# A minibinder for phosphoribosylglycinamide formyltransferase

Our target was phosphoribosylglycinamide formyltransferase from Actinomycetota.

Target sequence: MEHGDLPAVPGAPVTARHPDPADPLPWLREICLSLPEVTEKLSHGSPSWFVRRMFVSYADHHHGHPHRAFWCAAPPGVQSELVAEDPARFFRPAYVGHRGWLGVVLDGTGPDAADRDEITEIVTDAWRCVAPARLTARLER

Starting binder: MSEETRALLRQAAKELLAEMKERGENFLEAVDEAIDYVFDNLLDDIEAANGNTDGVTAEDFKRFMFAVYAEDLQ

In silico complex, binder last:
Amino acid sequence: MEHGDLPAVPGAPVTARHPDPADPLPWLREICLSLPEVTEKLSHGSPSWFVRRMFVSYADHHHGHPHRAFWCAAPPGVQSELVAEDPARFFRPAYVGHRGWLGVVLDGTGPDAADRDEITEIVTDAWRCVAPARLTARLER
Amino acid sequence: MSEETRALLRQAAKELLAEMKERGENFLEAVDEAIDYVFDNLLDDIEAANGNTDGVTAEDFKRFMFAVYAEDLQ
């Protein structure tokens, strides 16, 4: 019986048949890469997404934080508003917090449509913070 | 490197150091990671301000970080 024993091939598509159900990275990546001209790079070992500038970085148990999260750019005032309203879900991230970036806890969040819509809105707003106007006009159409 | 670019890098280093101190970060343990998160966006900010980041590297910015750190200890 031949199929279940095939070795992984570097660079080939990898189908995750039994993903960690708590692992938010694959669907966060999908959301980020759905936006115009987004690229992915590692920043100090963390997957991060750019439209020339970083707008999201994945933070898996980063700096002693007990959860999986991401850090993202945010419009003026949004970090302080969301952190005040729901500090269990939102926080000020390290290094970029003074620039108004927002930390978002992903534990208990998954591919459920309601959760995904909320994260898509947050990620899209992060992208708008750094993307050139020509791209943001396209998205509004 | 121009004096204007040097001044902008120094100011960015002061701001990053202040943020790290506010959060209680150990400078020596965290500075490389902090630079990884900040440096790409910093170059864009500098270009918007004076337009010349030719040859500016993360290692250049690290040297400014250490200079500001050393001054702050005095």

Every structure here was computed, and each mutation's effect was inferred from the predicted interface rather than measured.

## The two helices

The first variant put asparagine in place of Glu19, on the binder's first helix. Modelling suggested better binding. The glutamate had formed a salt bridge with target Arg92 and rested against Tyr95 and His98. Asparagine kept the His98 contact, and binder Leu16 now reached that histidine too. Perhaps this packing outweighed the lost charge pair. This became the working design.

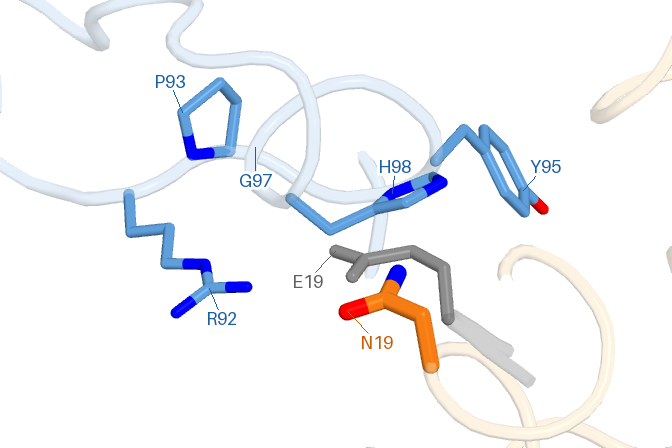
Asparagine (orange) in place of Glu19 (gray), with target Arg92, Tyr95 and His98 in blue. Here and below, any dashes link polar atoms that lie close in one sampled model; only those that persist from model to model count as bonds in the text.

Next came glutamine in place of Val38 and tyrosine in place of Asp40, on the second helix. This variant was predicted to bind far less tightly than the working design. Valine had touched target Tyr95, and aspartate Arg53. Now the binder could not be placed reliably, and neither mutation could be blamed alone.

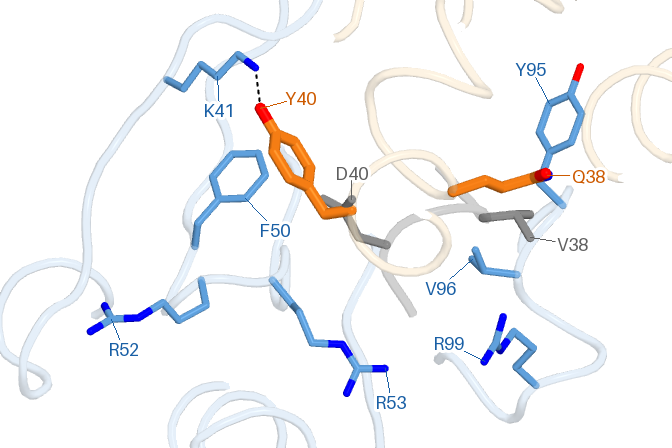
Glutamine in place of Val38 and tyrosine in place of Asp40, near target Arg53 and Tyr95.

Glutamate in place of Asn41 probably improved binding greatly, by the prediction. Asparagine had only grazed the target. The longer, negatively charged glutamate formed salt bridges with target Arg53 and Arg99 and a hydrogen bond with Trp101, apparently suiting this positive patch. The mutation was carried forward.

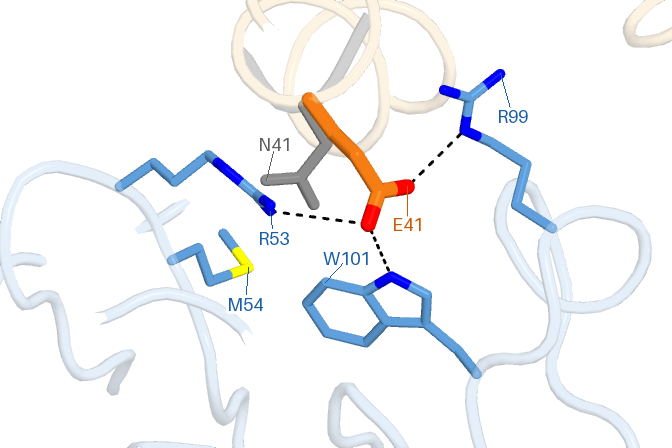
Glutamate in place of Asn41, with target Arg53, Arg99 and Trp101.

For glutamate in place of Tyr37, the computed verdict was a large setback. Tyrosine had nestled among target Met54, Trp71 and Tyr95 and hydrogen-bonded to Ser57. With glutamate, no dependable arrangement emerged, plausibly because burying a charge among such greasy neighbours is costly.

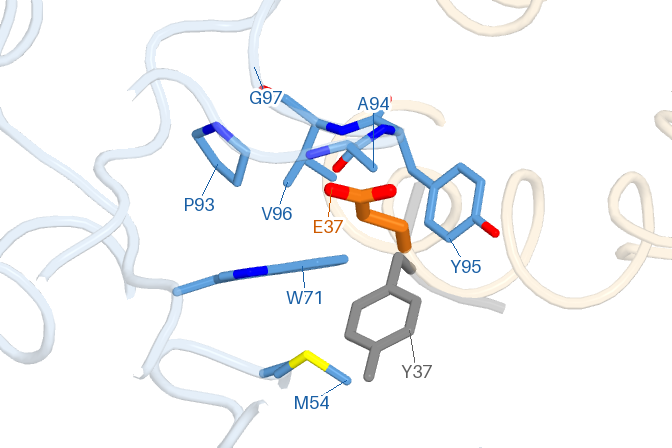
Glutamate in place of Tyr37, overlaid on the earlier pose, near target Met54, Trp71 and Tyr95.

Back on the first helix, modelling proline in place of Arg23 suggested much poorer binding. Arginine had hydrogen-bonded to the backbone of target Arg92 and leaned on Ala94, whereas proline made no lasting contact. Lacking a backbone amide hydrogen, proline may also have disturbed the helix.

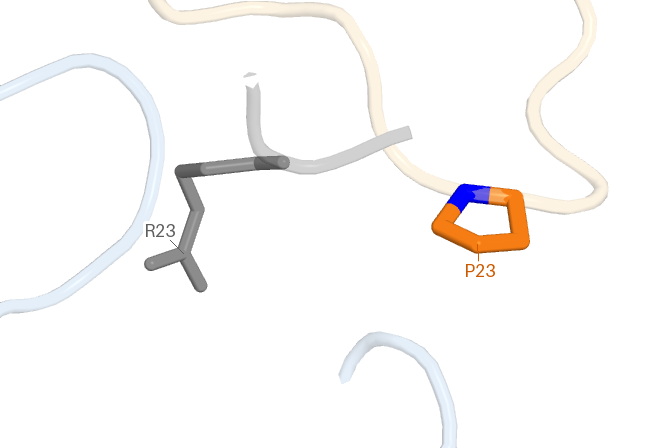
Proline in place of Arg23, with the old binder laid onto the new pose and no target residue near enough to draw.

A variant with phenylalanine in place of Tyr37 and asparagine in place of Glu41 was expected to bind far more weakly than the working design. Its position on the target was uncertain. It removed both the hydroxyl that had bonded to target Ser57 and the charge that had paired with Arg53 and Arg99, so phenylalanine's own effect remained unknown.

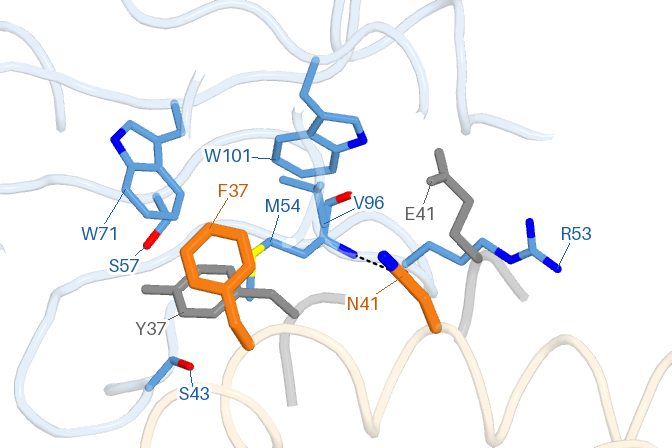
Phenylalanine in place of Tyr37 and asparagine in place of Glu41, near target Arg53, Ser57 and Trp71.

Histidine in place of Leu16 probably impaired binding severely, as modelled. Leucine had lain against target Tyr95 and His98, while histidine offered just a hydrogen bond to His98. Binder Glu41 also lost its bond to target Trp101. A polar contact seemed a poor exchange for hydrophobic packing here.

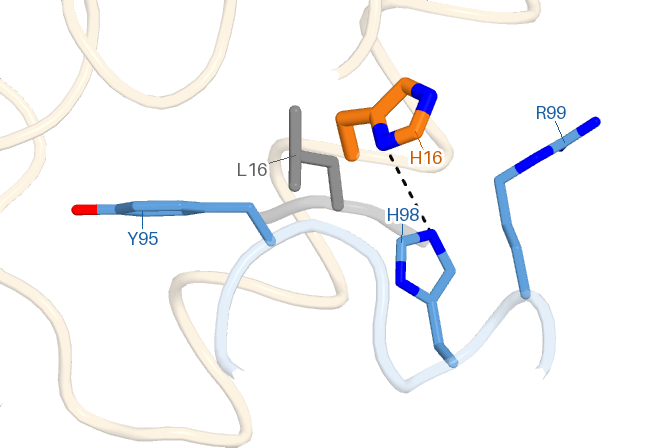
Histidine in place of Leu16, with target Tyr95, His98 and Arg99.

Aspartate in place of Glu41 amounted to a large predicted setback. Both salt bridges survived, but the packing against target Arg53 and the hydrogen bond to Trp101 went. Aspartate is one methylene shorter, so reach appeared to matter as well as charge.

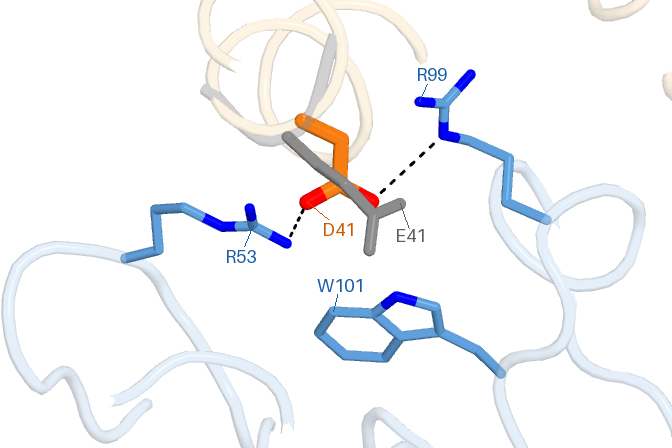
Aspartate in place of Glu41, with target Arg53, Arg99 and Trp101.

## The connecting loop and the helical faces

In the binder's loop, modelling isoleucine in place of Glu25 suggested better binding. Glutamate had hydrogen-bonded to target His63 and touched Tyr95. Isoleucine packed against both rings, which may have preferred a nonpolar neighbour. It joined the working design, even though binder Glu41 lost its bond to target Trp101.

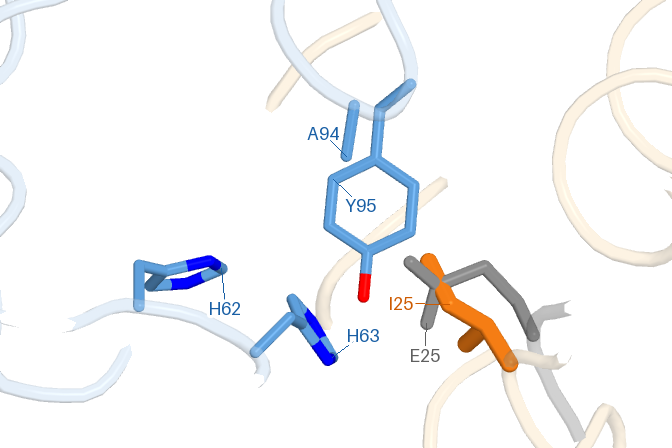
Isoleucine in place of Glu25, with target His63 and Tyr95.

The variant with valine in place of Tyr37 was predicted to bind much less tightly than this new working design. No trustworthy complex emerged. Valine may have been too short to fill tyrosine's place among target Met54, Trp71 and Tyr95.

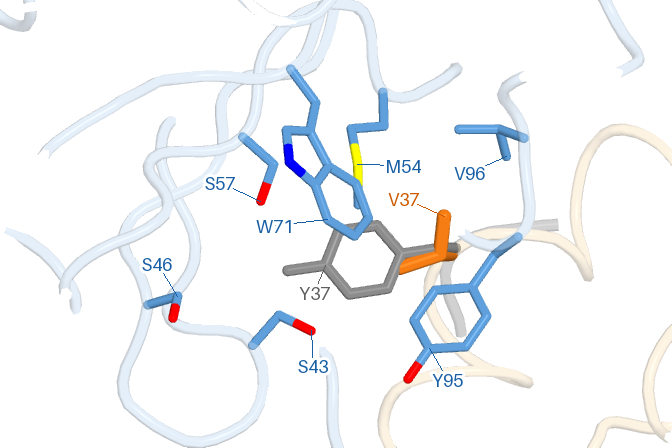
Valine in place of Tyr37, near target Met54, Trp71 and Tyr95.

Together, glutamate in place of Ala12 and tyrosine in place of Ala30 probably improved binding, according to the prediction. Both alanines had hardly reached the target. On the first helix, Glu12 now formed a salt bridge with target Arg99 and a hydrogen bond with His98. On the second, Tyr30 merely brushed target Tyr95. The contacts pointed toward Glu12, but neither mutation was tested alone. Both were kept.

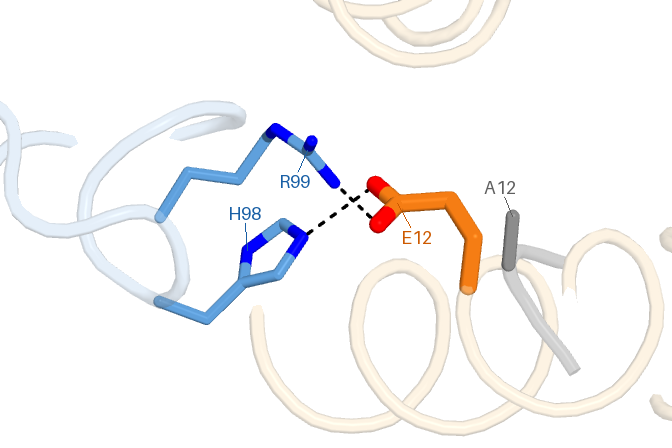
Glutamate in place of Ala12, with target His98 and Arg99.

For isoleucine in place of Tyr37, the computed verdict was roughly neutral. Isoleucine still met target Trp71 and Tyr95, while giving up Met54 and the hydrogen bonds to Ser57 and the Ser43 backbone. Sufficient hydrophobic bulk may therefore have been the main need, although valine had been tried in an earlier background. Tyrosine stayed.

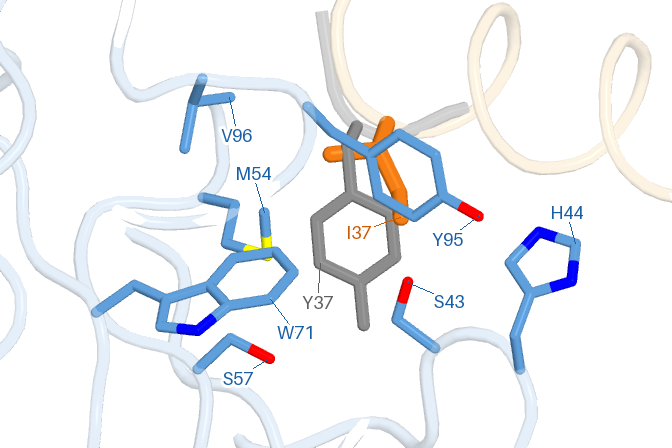
Isoleucine in place of Tyr37, with target Met54, Ser57, Trp71 and Tyr95.

Back in the loop, modelling methionine in place of Ile25 suggested poorer binding. Methionine lay against target His63 instead of Tyr95, and binder Met20 lost Tyr95 as well. Being nonpolar was apparently not enough without covering that tyrosine.

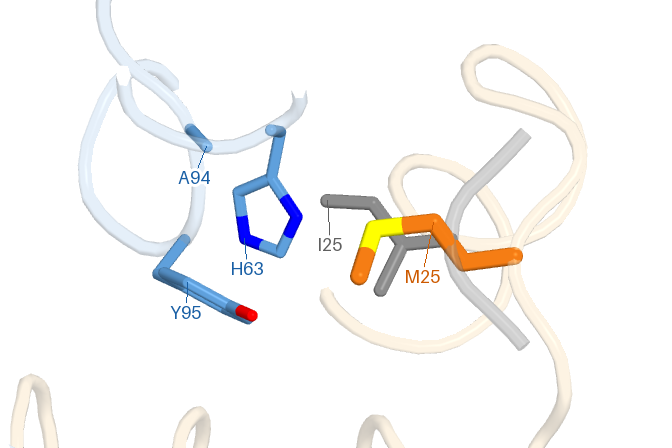
Methionine in place of Ile25, with target His63 and Tyr95.

## Charged side chains along the helices

The variant with glutamate in place of Arg23 was predicted to bind less tightly than the working design. Arginine had sat near the like charge of target Arg92, yet it had hydrogen-bonded to the backbones of Arg92 and Pro93 and touched Ala94. Glutamate only skimmed target His65. Those lost contacts seemingly mattered more than relieving the repulsion.

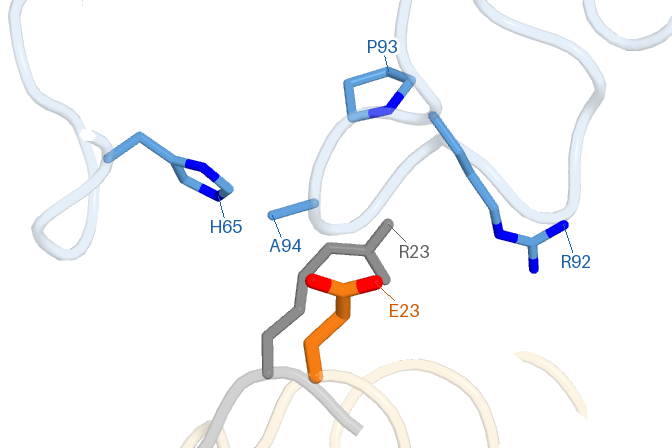
Glutamate in place of Arg23, with target His65, Arg92, Pro93 and Ala94.

On the second helix, asparagine in place of Asp44 probably impaired binding, as modelled. Aspartate had made salt bridges with target Arg52 and Arg53, while asparagine simply rested against Arg53. The two side chains are similar in size, so the missing charge was the likely cause.

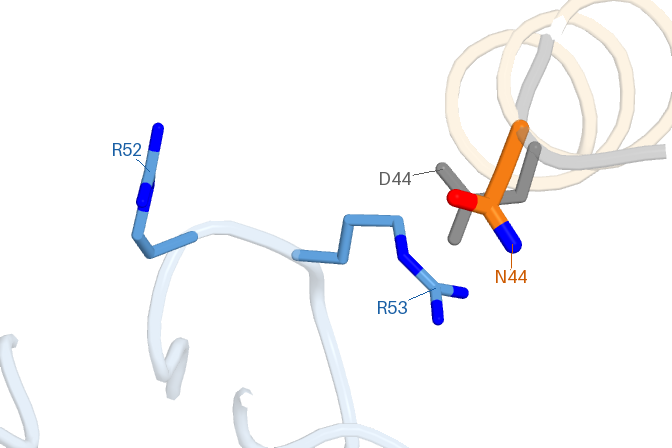
Asparagine in place of Asp44, with target Arg52 and Arg53.

Glutamine in place of Glu33, on the same helix, came out about neutral in the prediction. Both side chains packed against target His44 and Tyr95 and hydrogen-bonded to Tyr95, so the charge seemed dispensable here. Glutamate stayed.

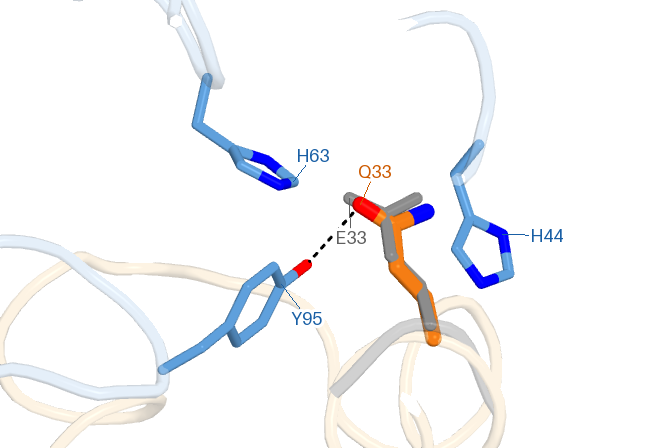
Glutamine in place of Glu33, with target His44, His63 and Tyr95.

## The whole interface

The best design overall carried Glu12, Asn19, Ile25, Tyr30 and Glu41, and was predicted to bind far better than the start, with a confidently modelled interface.

Final binder: MSEETRALLRQEAKELLANMKERGINFLEYVDEAIDYVFDELLDDIEAANGNTDGVTAEDFKRFMFAVYAEDLQ

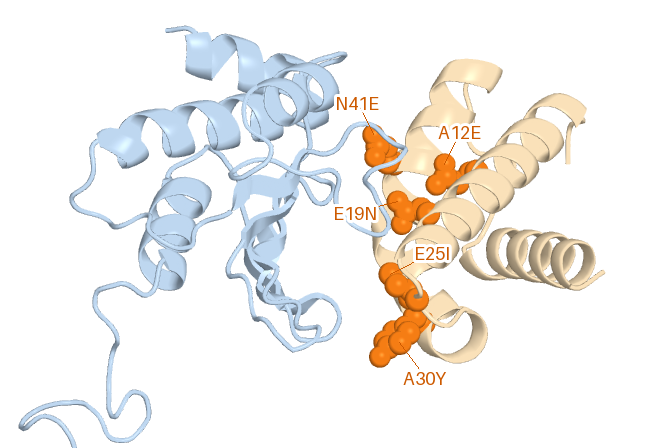
The final complex, with the target pale blue, the binder pale orange and the side chains that differ from the start as orange spheres.

So what did this target want from a binder? The predictions favored acidic side chains facing its arginines: glutamate at binder position 41, aspartate at 44 and possibly glutamate at 12, which was tested only alongside Tyr30. Around target Tyr95 they favored hydrophobic packing, with leucine at binder position 16, isoleucine at 25, and tyrosine or isoleucine at 37. They also preferred asparagine to glutamate at 19, and arginine at 23 to reach the target's backbone, while 33 accepted either glutamate or glutamine.

They argued against shortening the acid at 41, leaving 41 or 44 uncharged, and placing glutamate or valine at 37, histidine at 16, methionine at 25, or proline or glutamate at 23.